Q: The target is an ArsR-type helix-turn-helix protein from Actinomycetes, with this sequence: MDAVSASEDQVFAALASPVRREVLRLLRDGGPQPVRKLAGNFAMARPSLSEHLRVLREAGLVTERKEGRERLYRLEAVPLTEVQQWLSPFERFWRDRLTGLRDLLDRLDDEGQDDEREDRDEREEHGQEEERR

The starting design is an 83-residue minibinder: DIEEFIESLDKKIERLAELIEEIEDLIDKIERLLKNKKDPRTRKILKEILRRLKEVYGKFIEMFLILLLIRKIAEEQMEEEED

Backbone model:
Amino acid sequence: MDAVSASEDQVFAALASPVRREVLRLLRDGGPQPVRKLAGNFAMARPSLSEHLRVLREAGLVTERKEGRERLYRLEAVPLTEVQQWLSPFERFWRDRLTGLRDLLDRLDDEGQDDEREDRDEREEHGQEEERR
Amino acid sequence: DIEEFIESLDKKIERLAELIEEIEDLIDKIERLLKNKKDPRTRKILKEILRRLKEVYGKFIEMFLILLLIRKIAEEQMEEEED
């Protein structure tokens, strides 16, 4: 069970950075490329960009391949397809939680109306009219 | 098959959008309740729920943007194969 949650946290954390999302976009548009070419698109030092690439690589979203003296980074779609497997339990979990929250808030709203001065007196005279369904 | 992947992804995007809309509705409802409820205990609980719900909302929005990025990647791969 929690293995899905761990995968979710790792991929989500890697994608929660605008810089890392832009790196993925650049690799999508330009194909495999070295860090020096990626770096031309950012106003940061190479070690900082390399750290972002490390995070993406550890999440499986990029791979590197040695070509001659350079390492080329390439976008990997496999972890992205696994997001679909992760999403179904996530969607059910939150749908159930949000439904429960709505039920709670609806009861609080109803109790507030029952406690109002005039509405409470009117309700008591007419019995349980508003609680009929 | 990339076309099947895009279709499955679109369904997930739609379902996530529905959850985001539900969160927006719940946020609105809590804010309305806070205007009407005077009991300090109830108000404290509602404010905590609201804060956490806004955090979840932000994460859902980020996830939504991530899925749109993934869809764009898949779309461009399909267009390249056609050209």
């Amino acid at each position: 069970m929690d293995a899905v949650s761990a995968s979710e946290d790792q991929v989500f954390a890697a994608l929660a950075s605008p810089v890392r999302r832009e790196v993925l976009r650049l690799l999508r548009d330009g194909g495999p490329q070295p860090v020096r070419k990626l770096a031309g698109n950012f106003a940061m030092a190479r070690p900082s960009l390399s750290e972002h690439l490390r995070v993406l690589r550890e999440a499986g979203l990029v791979t590197e391949r040695k070509e001659g003296r350079e390492r080329l980074y390439r976008l990997e779609a496999v972890p992205l397809t696994e997001v679909q497997q992760w999403l179904s339990p996530f969607e059910r979990f939150w749908r159930d939680r949000l439904t429960g929250l709505r039920d709670l808030l609806d009861r609080l709203d109803d109790e507030g109306q029952d406690d109002e001065r005039e509405d409470r007196d009117e309700r008591e005279e007419h019995g349980q009219e508003e609680e009929r369904r | 098959d990339i076309e099947e992947f895009i279709e499955s992804l679109d369904k997930k995007i739609e379902r996530l959008a529905e959850l985001i809309e539900e969160i927006e509705d719940l946020i609105d409802k809590i804010e309305r309740l806070l205007k009407n409820k005077k009991d300090p205990r109830t108000r404290k609980i509602l404010k905590e729920i609201l804060r956490r719900l806004k955090e979840v909302y932000g994460k859902f929005i980020e996830m939504f943007l991530i899925l749109l990025l993934i869809r764009k990647i898949a779309e461009e791969q399909m267009e390249e194969e056609e050209d």

How does it sit on the target?

A: It lays two helices against it. The first runs along the target from T81 to D109, mixing nonpolar contacts with hydrogen bonds and salt bridges. The second runs back past target L101, W94 and F90 to F12, L15 and R28. Nothing here is measured in a lab: both the structures and the effect of each change are computed. Every step changes the binder and is compared with the running best, initially this design.

Q: What does M63→N do, in the second helix?

A: It is predicted to diminish binding sharply. The methionine rests against target F12, W86 and F90, an aromatic patch that probably suits a short, polar asparagine poorly. The variant cannot be placed reliably, so its contacts are unknown, and M63 stays.

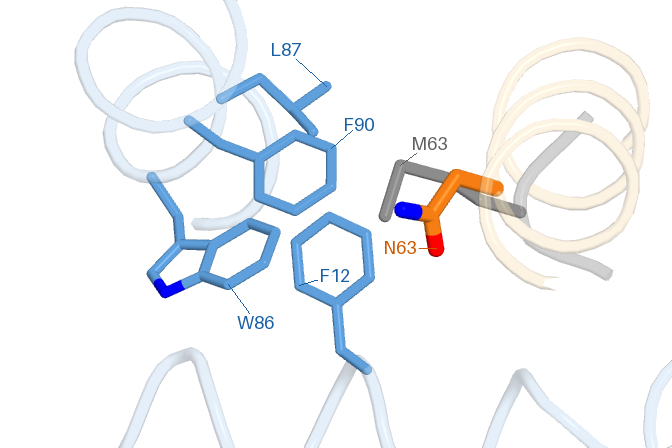
M63→N beside target F12, W86, L87 and F90, with the old side chain gray, the new one orange and target residues blue. Dashes in these pictures mark polar contacts in a single prediction; the text follows the consensus of the predictions, so the two can differ.

Q: And K12→M, in the first helix?

A: Predicted binding is about the same. Lysine touches target L87 and hydrogen-bonds to S88, while methionine lies against both without that bond, suggesting it is dispensable. The change is not kept.

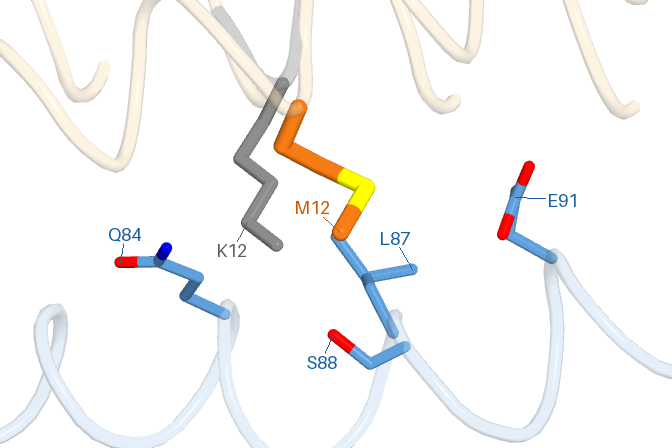
K12→M near target Q84, L87, S88 and E91.

Q: What about L69→F, in the second helix?

A: This is predicted to boost binding. Leucine only grazes target R21, L24 and R28, whereas phenylalanine settles against L24 and R25. The larger ring probably fills a gap, meeting the target's leucine and the carbon stem of its arginine. F69 joins the running best.

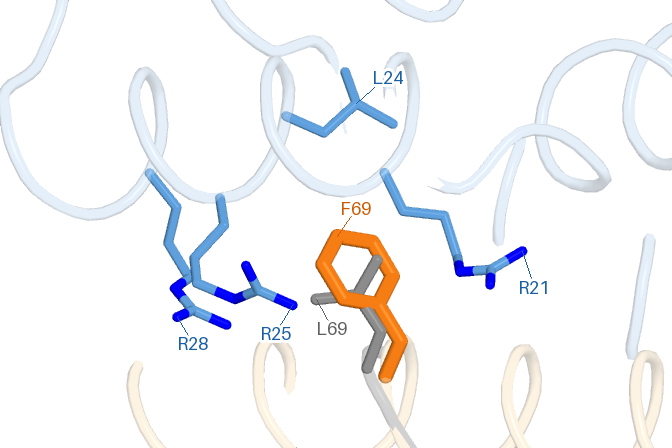
L69→F among target R21, L24, R25 and R28.

Q: How does E22→F + A74→F fare, with one change in each helix?

A: The pair is predicted to boost binding greatly. Binder position 22 gives up a salt bridge to target R102, but its ring lies against L98, T99 and R102. Position 74, previously without a lasting contact, now reaches target A77, L80 and T81. Both rings plausibly bury more surface, though their contributions cannot be separated. Both are carried forward.

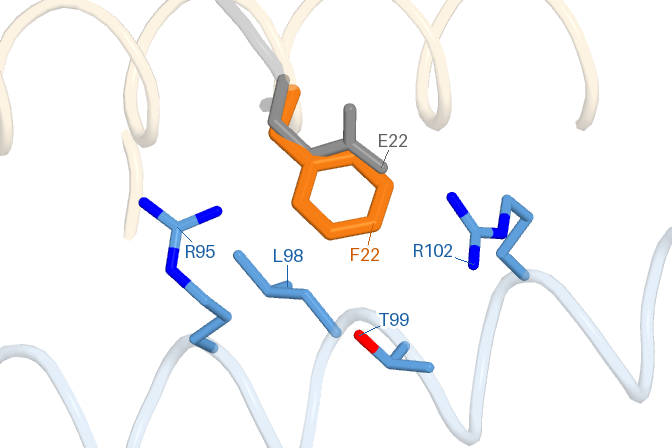
E22→F with target R95, L98, T99 and R102.

Q: What follows from L19→T, in the first helix?

A: It leaves predicted binding essentially level. Leucine leans on target E91 and R95, and threonine instead hydrogen-bonds to R95. This charged stretch seems to accept either kind of contact. L19 remains.

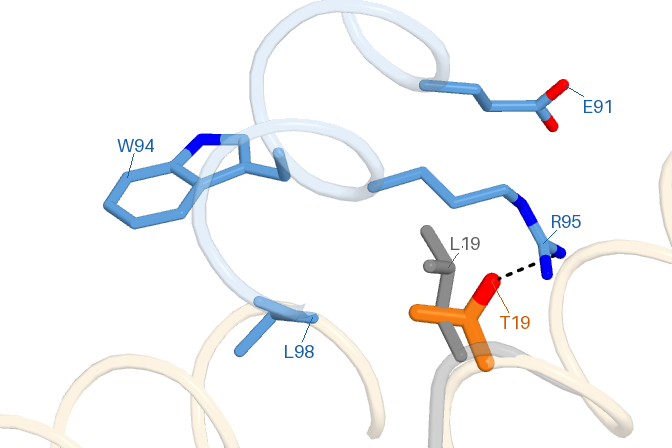
L19→T beside target E91, W94, R95 and L98.

Q: And L9→Y, nearer the start of that helix?

A: No real change in binding is predicted. A backbone hydrogen bond with target Q84 gives way to tyrosine resting against the same residue. The extra bulk brings no new partner, and L9 is retained.

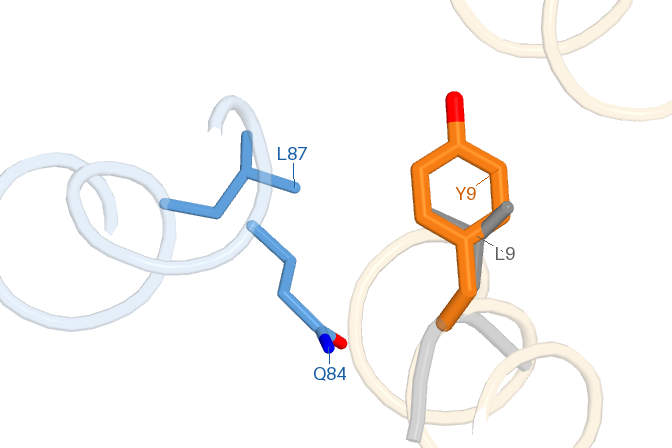
L9→Y near target Q84 and L87.

Q: What does E76→D do, late in the second helix?

A: Binding is expected to hold steady. Glutamate forms a salt bridge with target R28 but also sits near the negative D29. The shorter aspartate hardly reaches R28, so losing an attraction and a repulsion together may even out. E76 stays.

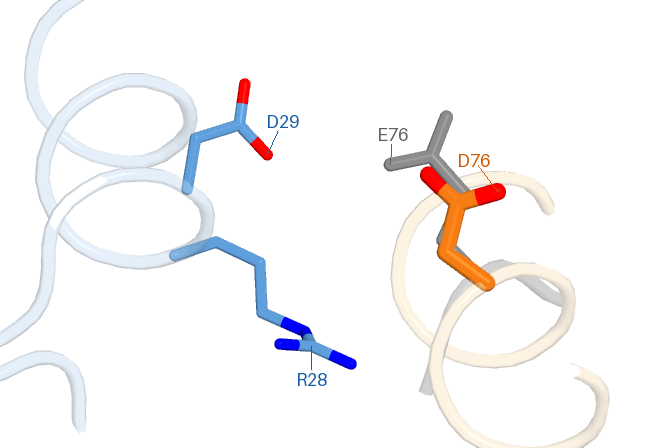
E76→D beside target R28 and D29.

Q: What about F5→K + F69→Y?

A: Together they are predicted to diminish binding severely. Binder F5 covers target T81 and Q84, while lysine merely brushes Q84, and nearby hydrogen bonds to Q84 disappear. F69, which in the running best sits against target L15, R21 and L24, shifts as tyrosine to L24, R28 and L75. Either the lost ring or the added hydroxyl could be responsible, and neither change is adopted.

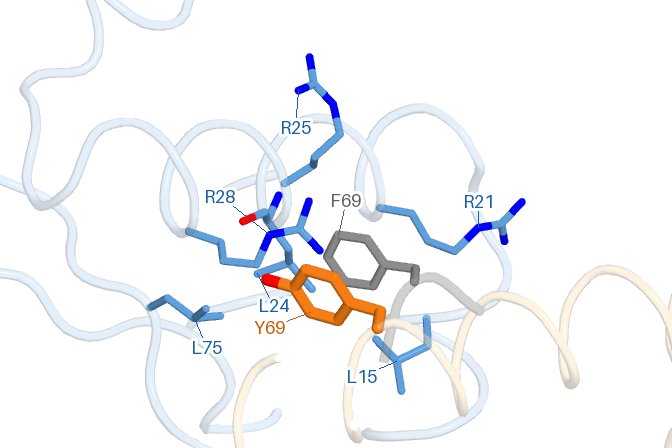
F69→Y among target L15, R21, L24, R25, R28 and L75.

Q: And F69→Q + E76→V?

A: These are predicted to diminish binding by a wide margin. Glutamine hydrogen-bonds to target R21 but abandons L15 and L24, and valine cannot make the salt bridge with R28. Since E76→D weakens the R28 contact without apparent cost, the missing ring is the likelier cause, though this step does not isolate it. Both are dropped.

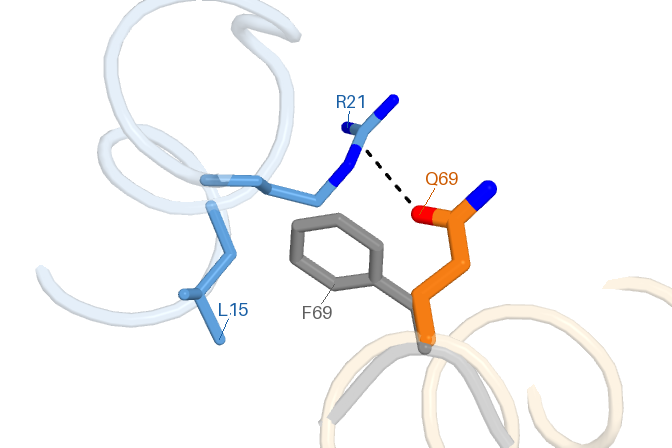
F69→Q near target L15 and R21, with the old binder superimposed on the new pose.

Q: How does F5→A + L9→V turn out?

A: This pair is predicted to diminish binding. Both smaller residues scarcely touch target Q84, with the contact to T81 and position 9's backbone hydrogen bond gone. Trimming this end of the helix probably leaves the target less covered, but either change could matter. The running best stands.

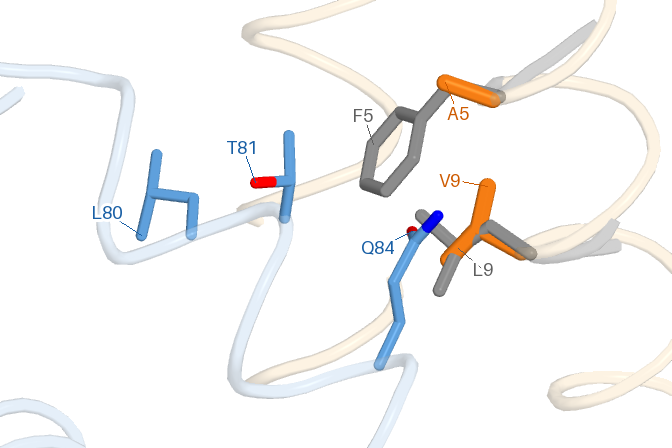
F5→A and L9→V near target L80, T81 and Q84.

Q: What happens with I66→F, in the second helix?

A: It is predicted to diminish binding heavily. Isoleucine fits against target F12 and L15, while phenylalanine keeps L15 but trades F12 for R21. Its binder neighbours suffer too: E62 loses target A16, and F69 loses L15 while gaining R25. The ring appears too bulky for an already filled site, so I66 stays.

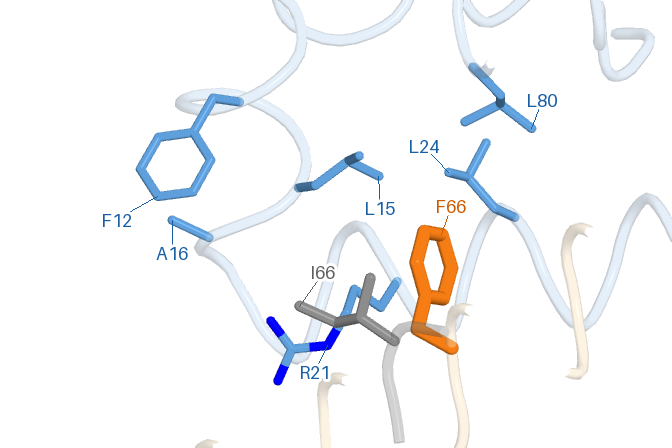
I66→F among target F12, L15, A16, R21, L24 and L80.

Q: What about S8→T, in the first helix?

A: Predicted binding hardly moves. Serine's hydrogen bond to target Q84 becomes a simple contact, and the backbone hydrogen bond with Q84 passes from binder L9 to F5. That glutamine seems to accept several arrangements. S8 is kept.

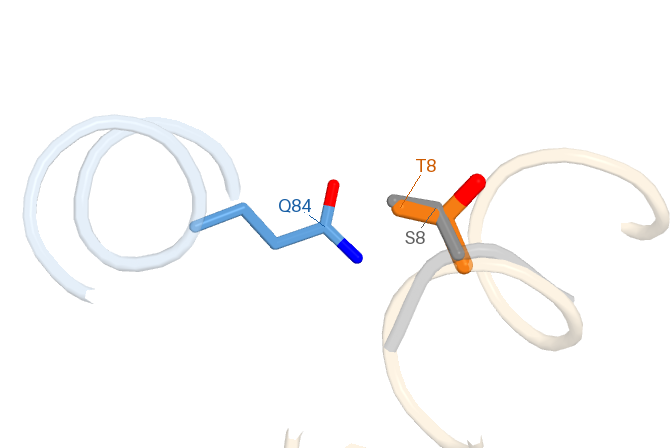
S8→T next to target Q84.

Q: And V56→A, midway along the second helix?

A: The prediction is for much the same binding. Both side chains touch target W94, whose broad ring is apparently close enough for even a methyl group to reach. V56 remains.

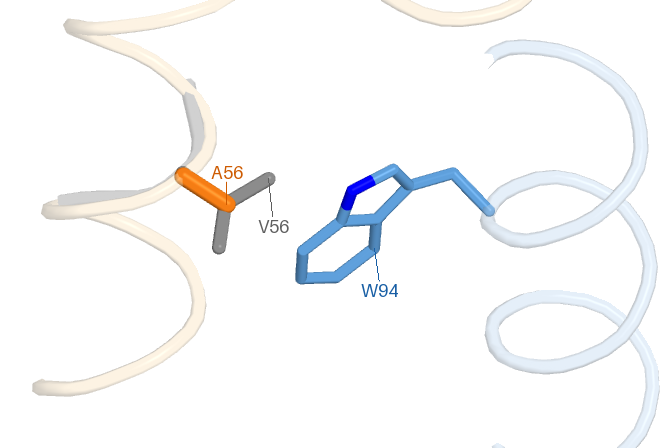
V56→A against target W94, with the old binder overlaid on the new pose.

Q: What comes of F5→S + K29→Q?

A: The combination is predicted to diminish binding. Serine loses target T81 and only skims Q84. Glutamine keeps lysine's contact with target L105 but turns the salt bridges to D106 and D109 into hydrogen bonds. Every variant lacking F5 fares worse, which suggests the ring matters, but each carries a second change, and the lost charge may count here. Neither is kept.

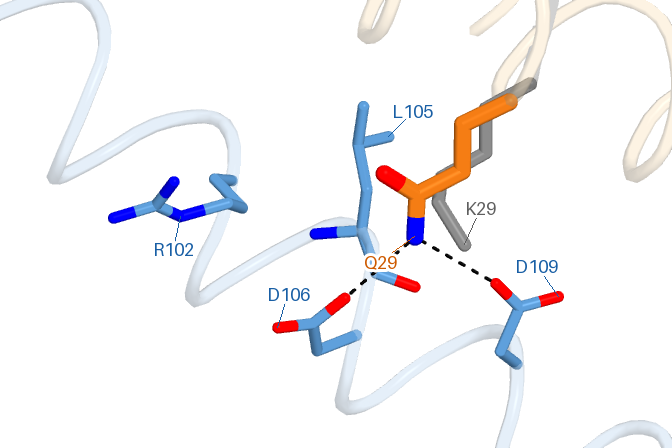
K29→Q beside target R102, L105, D106 and D109.

Q: What does I23→E do, in the first helix?

A: It is predicted to leave binding about unchanged. Glutamate touches target L98 as isoleucine does, perhaps using its carbon stem while the charge stays in solvent. I23 stays.

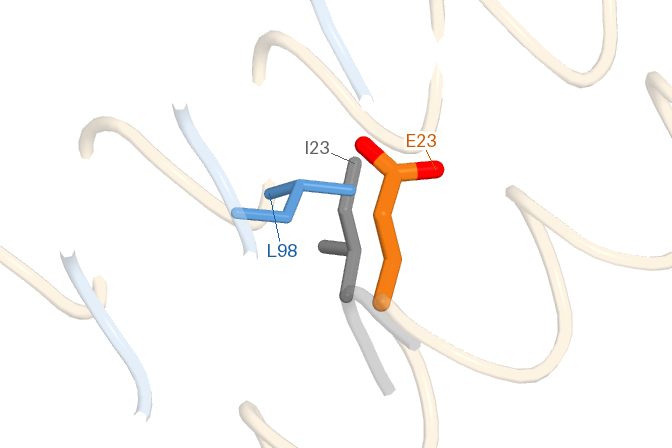
I23→E next to target L98.

Q: And K72→E, in the second helix?

A: The charge reversal is predicted to boost binding. Lysine makes only glancing contact with target R28, in an arginine-rich area. Glutamate lies along R25, forms a salt bridge with it and gains a backbone hydrogen bond with R28, while binder F69 also picks up R25. Matching the target's positive charge is the likely benefit. E72 enters the running best.

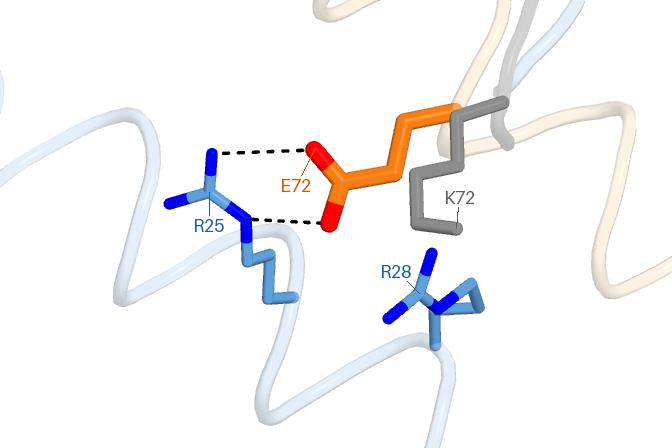
K72→E beside target R25 and R28.

Q: How about L67→M, in the same helix?

A: Expected binding stays level. Both residues sit against target L87, consistent with swapping one medium-sized nonpolar side chain for another. L67 is retained.

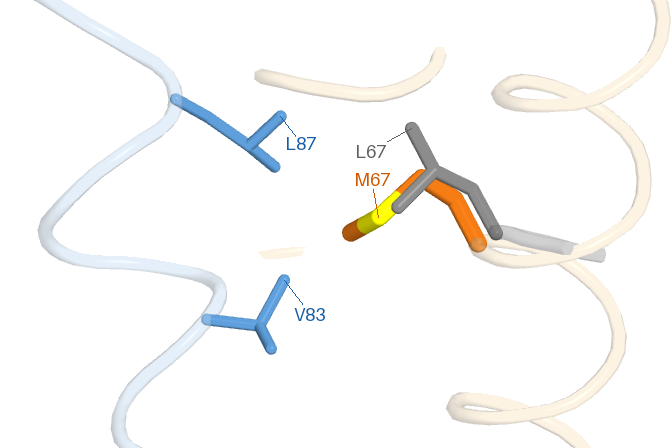
L67→M near target V83 and L87.

Q: What about E80→K, near the binder's tail?

A: No appreciable effect on binding is predicted. Glutamate has no persistent contact, and lysine just brushes target R28. This position is probably too peripheral for its charge to count, and the binder keeps E80.

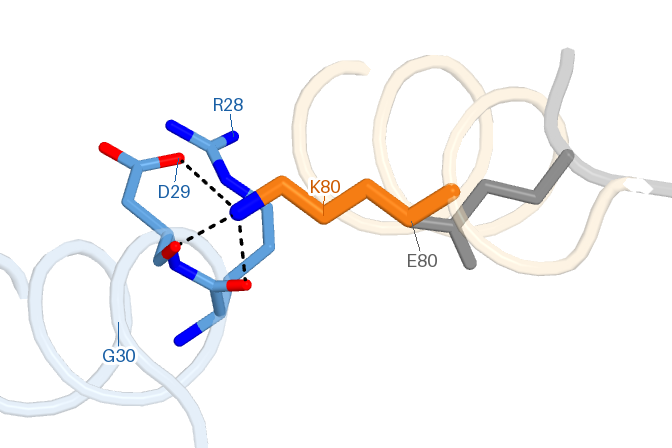
E80→K near target R28, D29 and G30, with the old binder superimposed on the new pose.

Q: And L16→H + R51→K?

A: Predicted binding comes out about equal. Neither original residue holds a contact with the target. Histidine only grazes target F90 and lysine stays clear, so the interface is little altered. Neither change is carried forward.

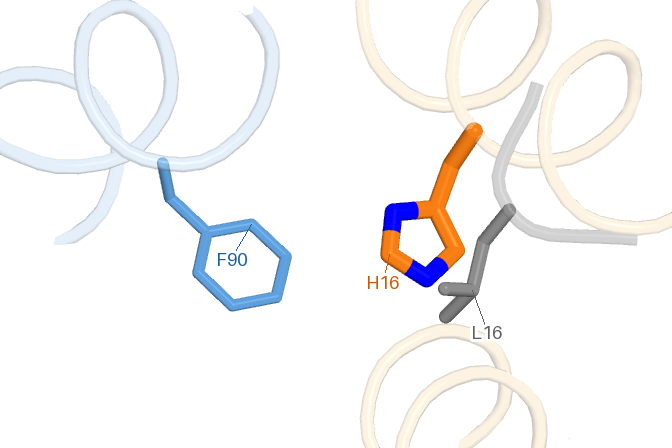
L16→H near target F90.

Q: Which design is best overall?

A: The one carrying E22→F + L69→F + K72→E + A74→F. Its interface is modelled with confidence, and it is predicted to bind far better than the start. Its sequence is: DIEEFIESLDKKIERLAELIEFIEDLIDKIERLLKNKKDPRTRKILKEILRRLKEVYGKFIEMFLILLFIREIFEEQMEEEED

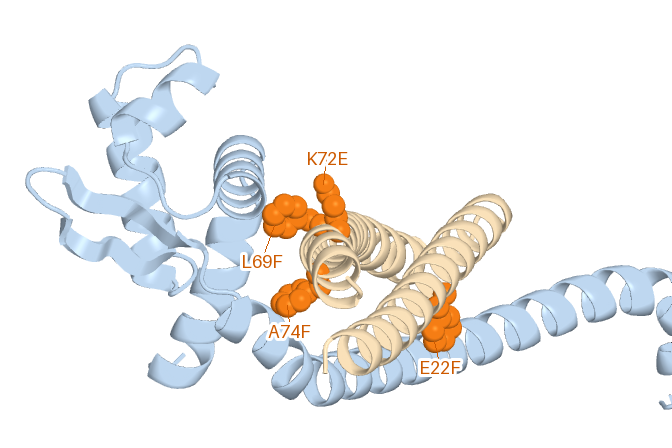
The final complex, with the target pale blue, the binder pale orange and side chains that differ from the start as orange spheres.

Q: What does this target want from a binder?

A: The predictions favor nonpolar side chains sized to their sites. Binder M63 suits the aromatic patch around target F12 and F90, I66 fits against F12 and L15, and F69 covers L15, L24 and the neighbouring arginines. Phenylalanines at binder positions 22 and 74, supported only as a pair, extend coverage to target T99 and the A77–T81 region. F5 over target T81 and Q84 looks worth keeping, though it is never changed alone.

For charge, they favor glutamate at binder position 72, facing target R25, and more tentatively lysine at 29, facing D106 and D109. Binder positions 8, 9, 12, 19, 23, 56, 67, 76 and 80 each tolerate the single change tried. The predictions argue against a small polar residue at 63 or a bulky ring at 66 and, less certainly, against a polar group at 69 or losing the ring at 5.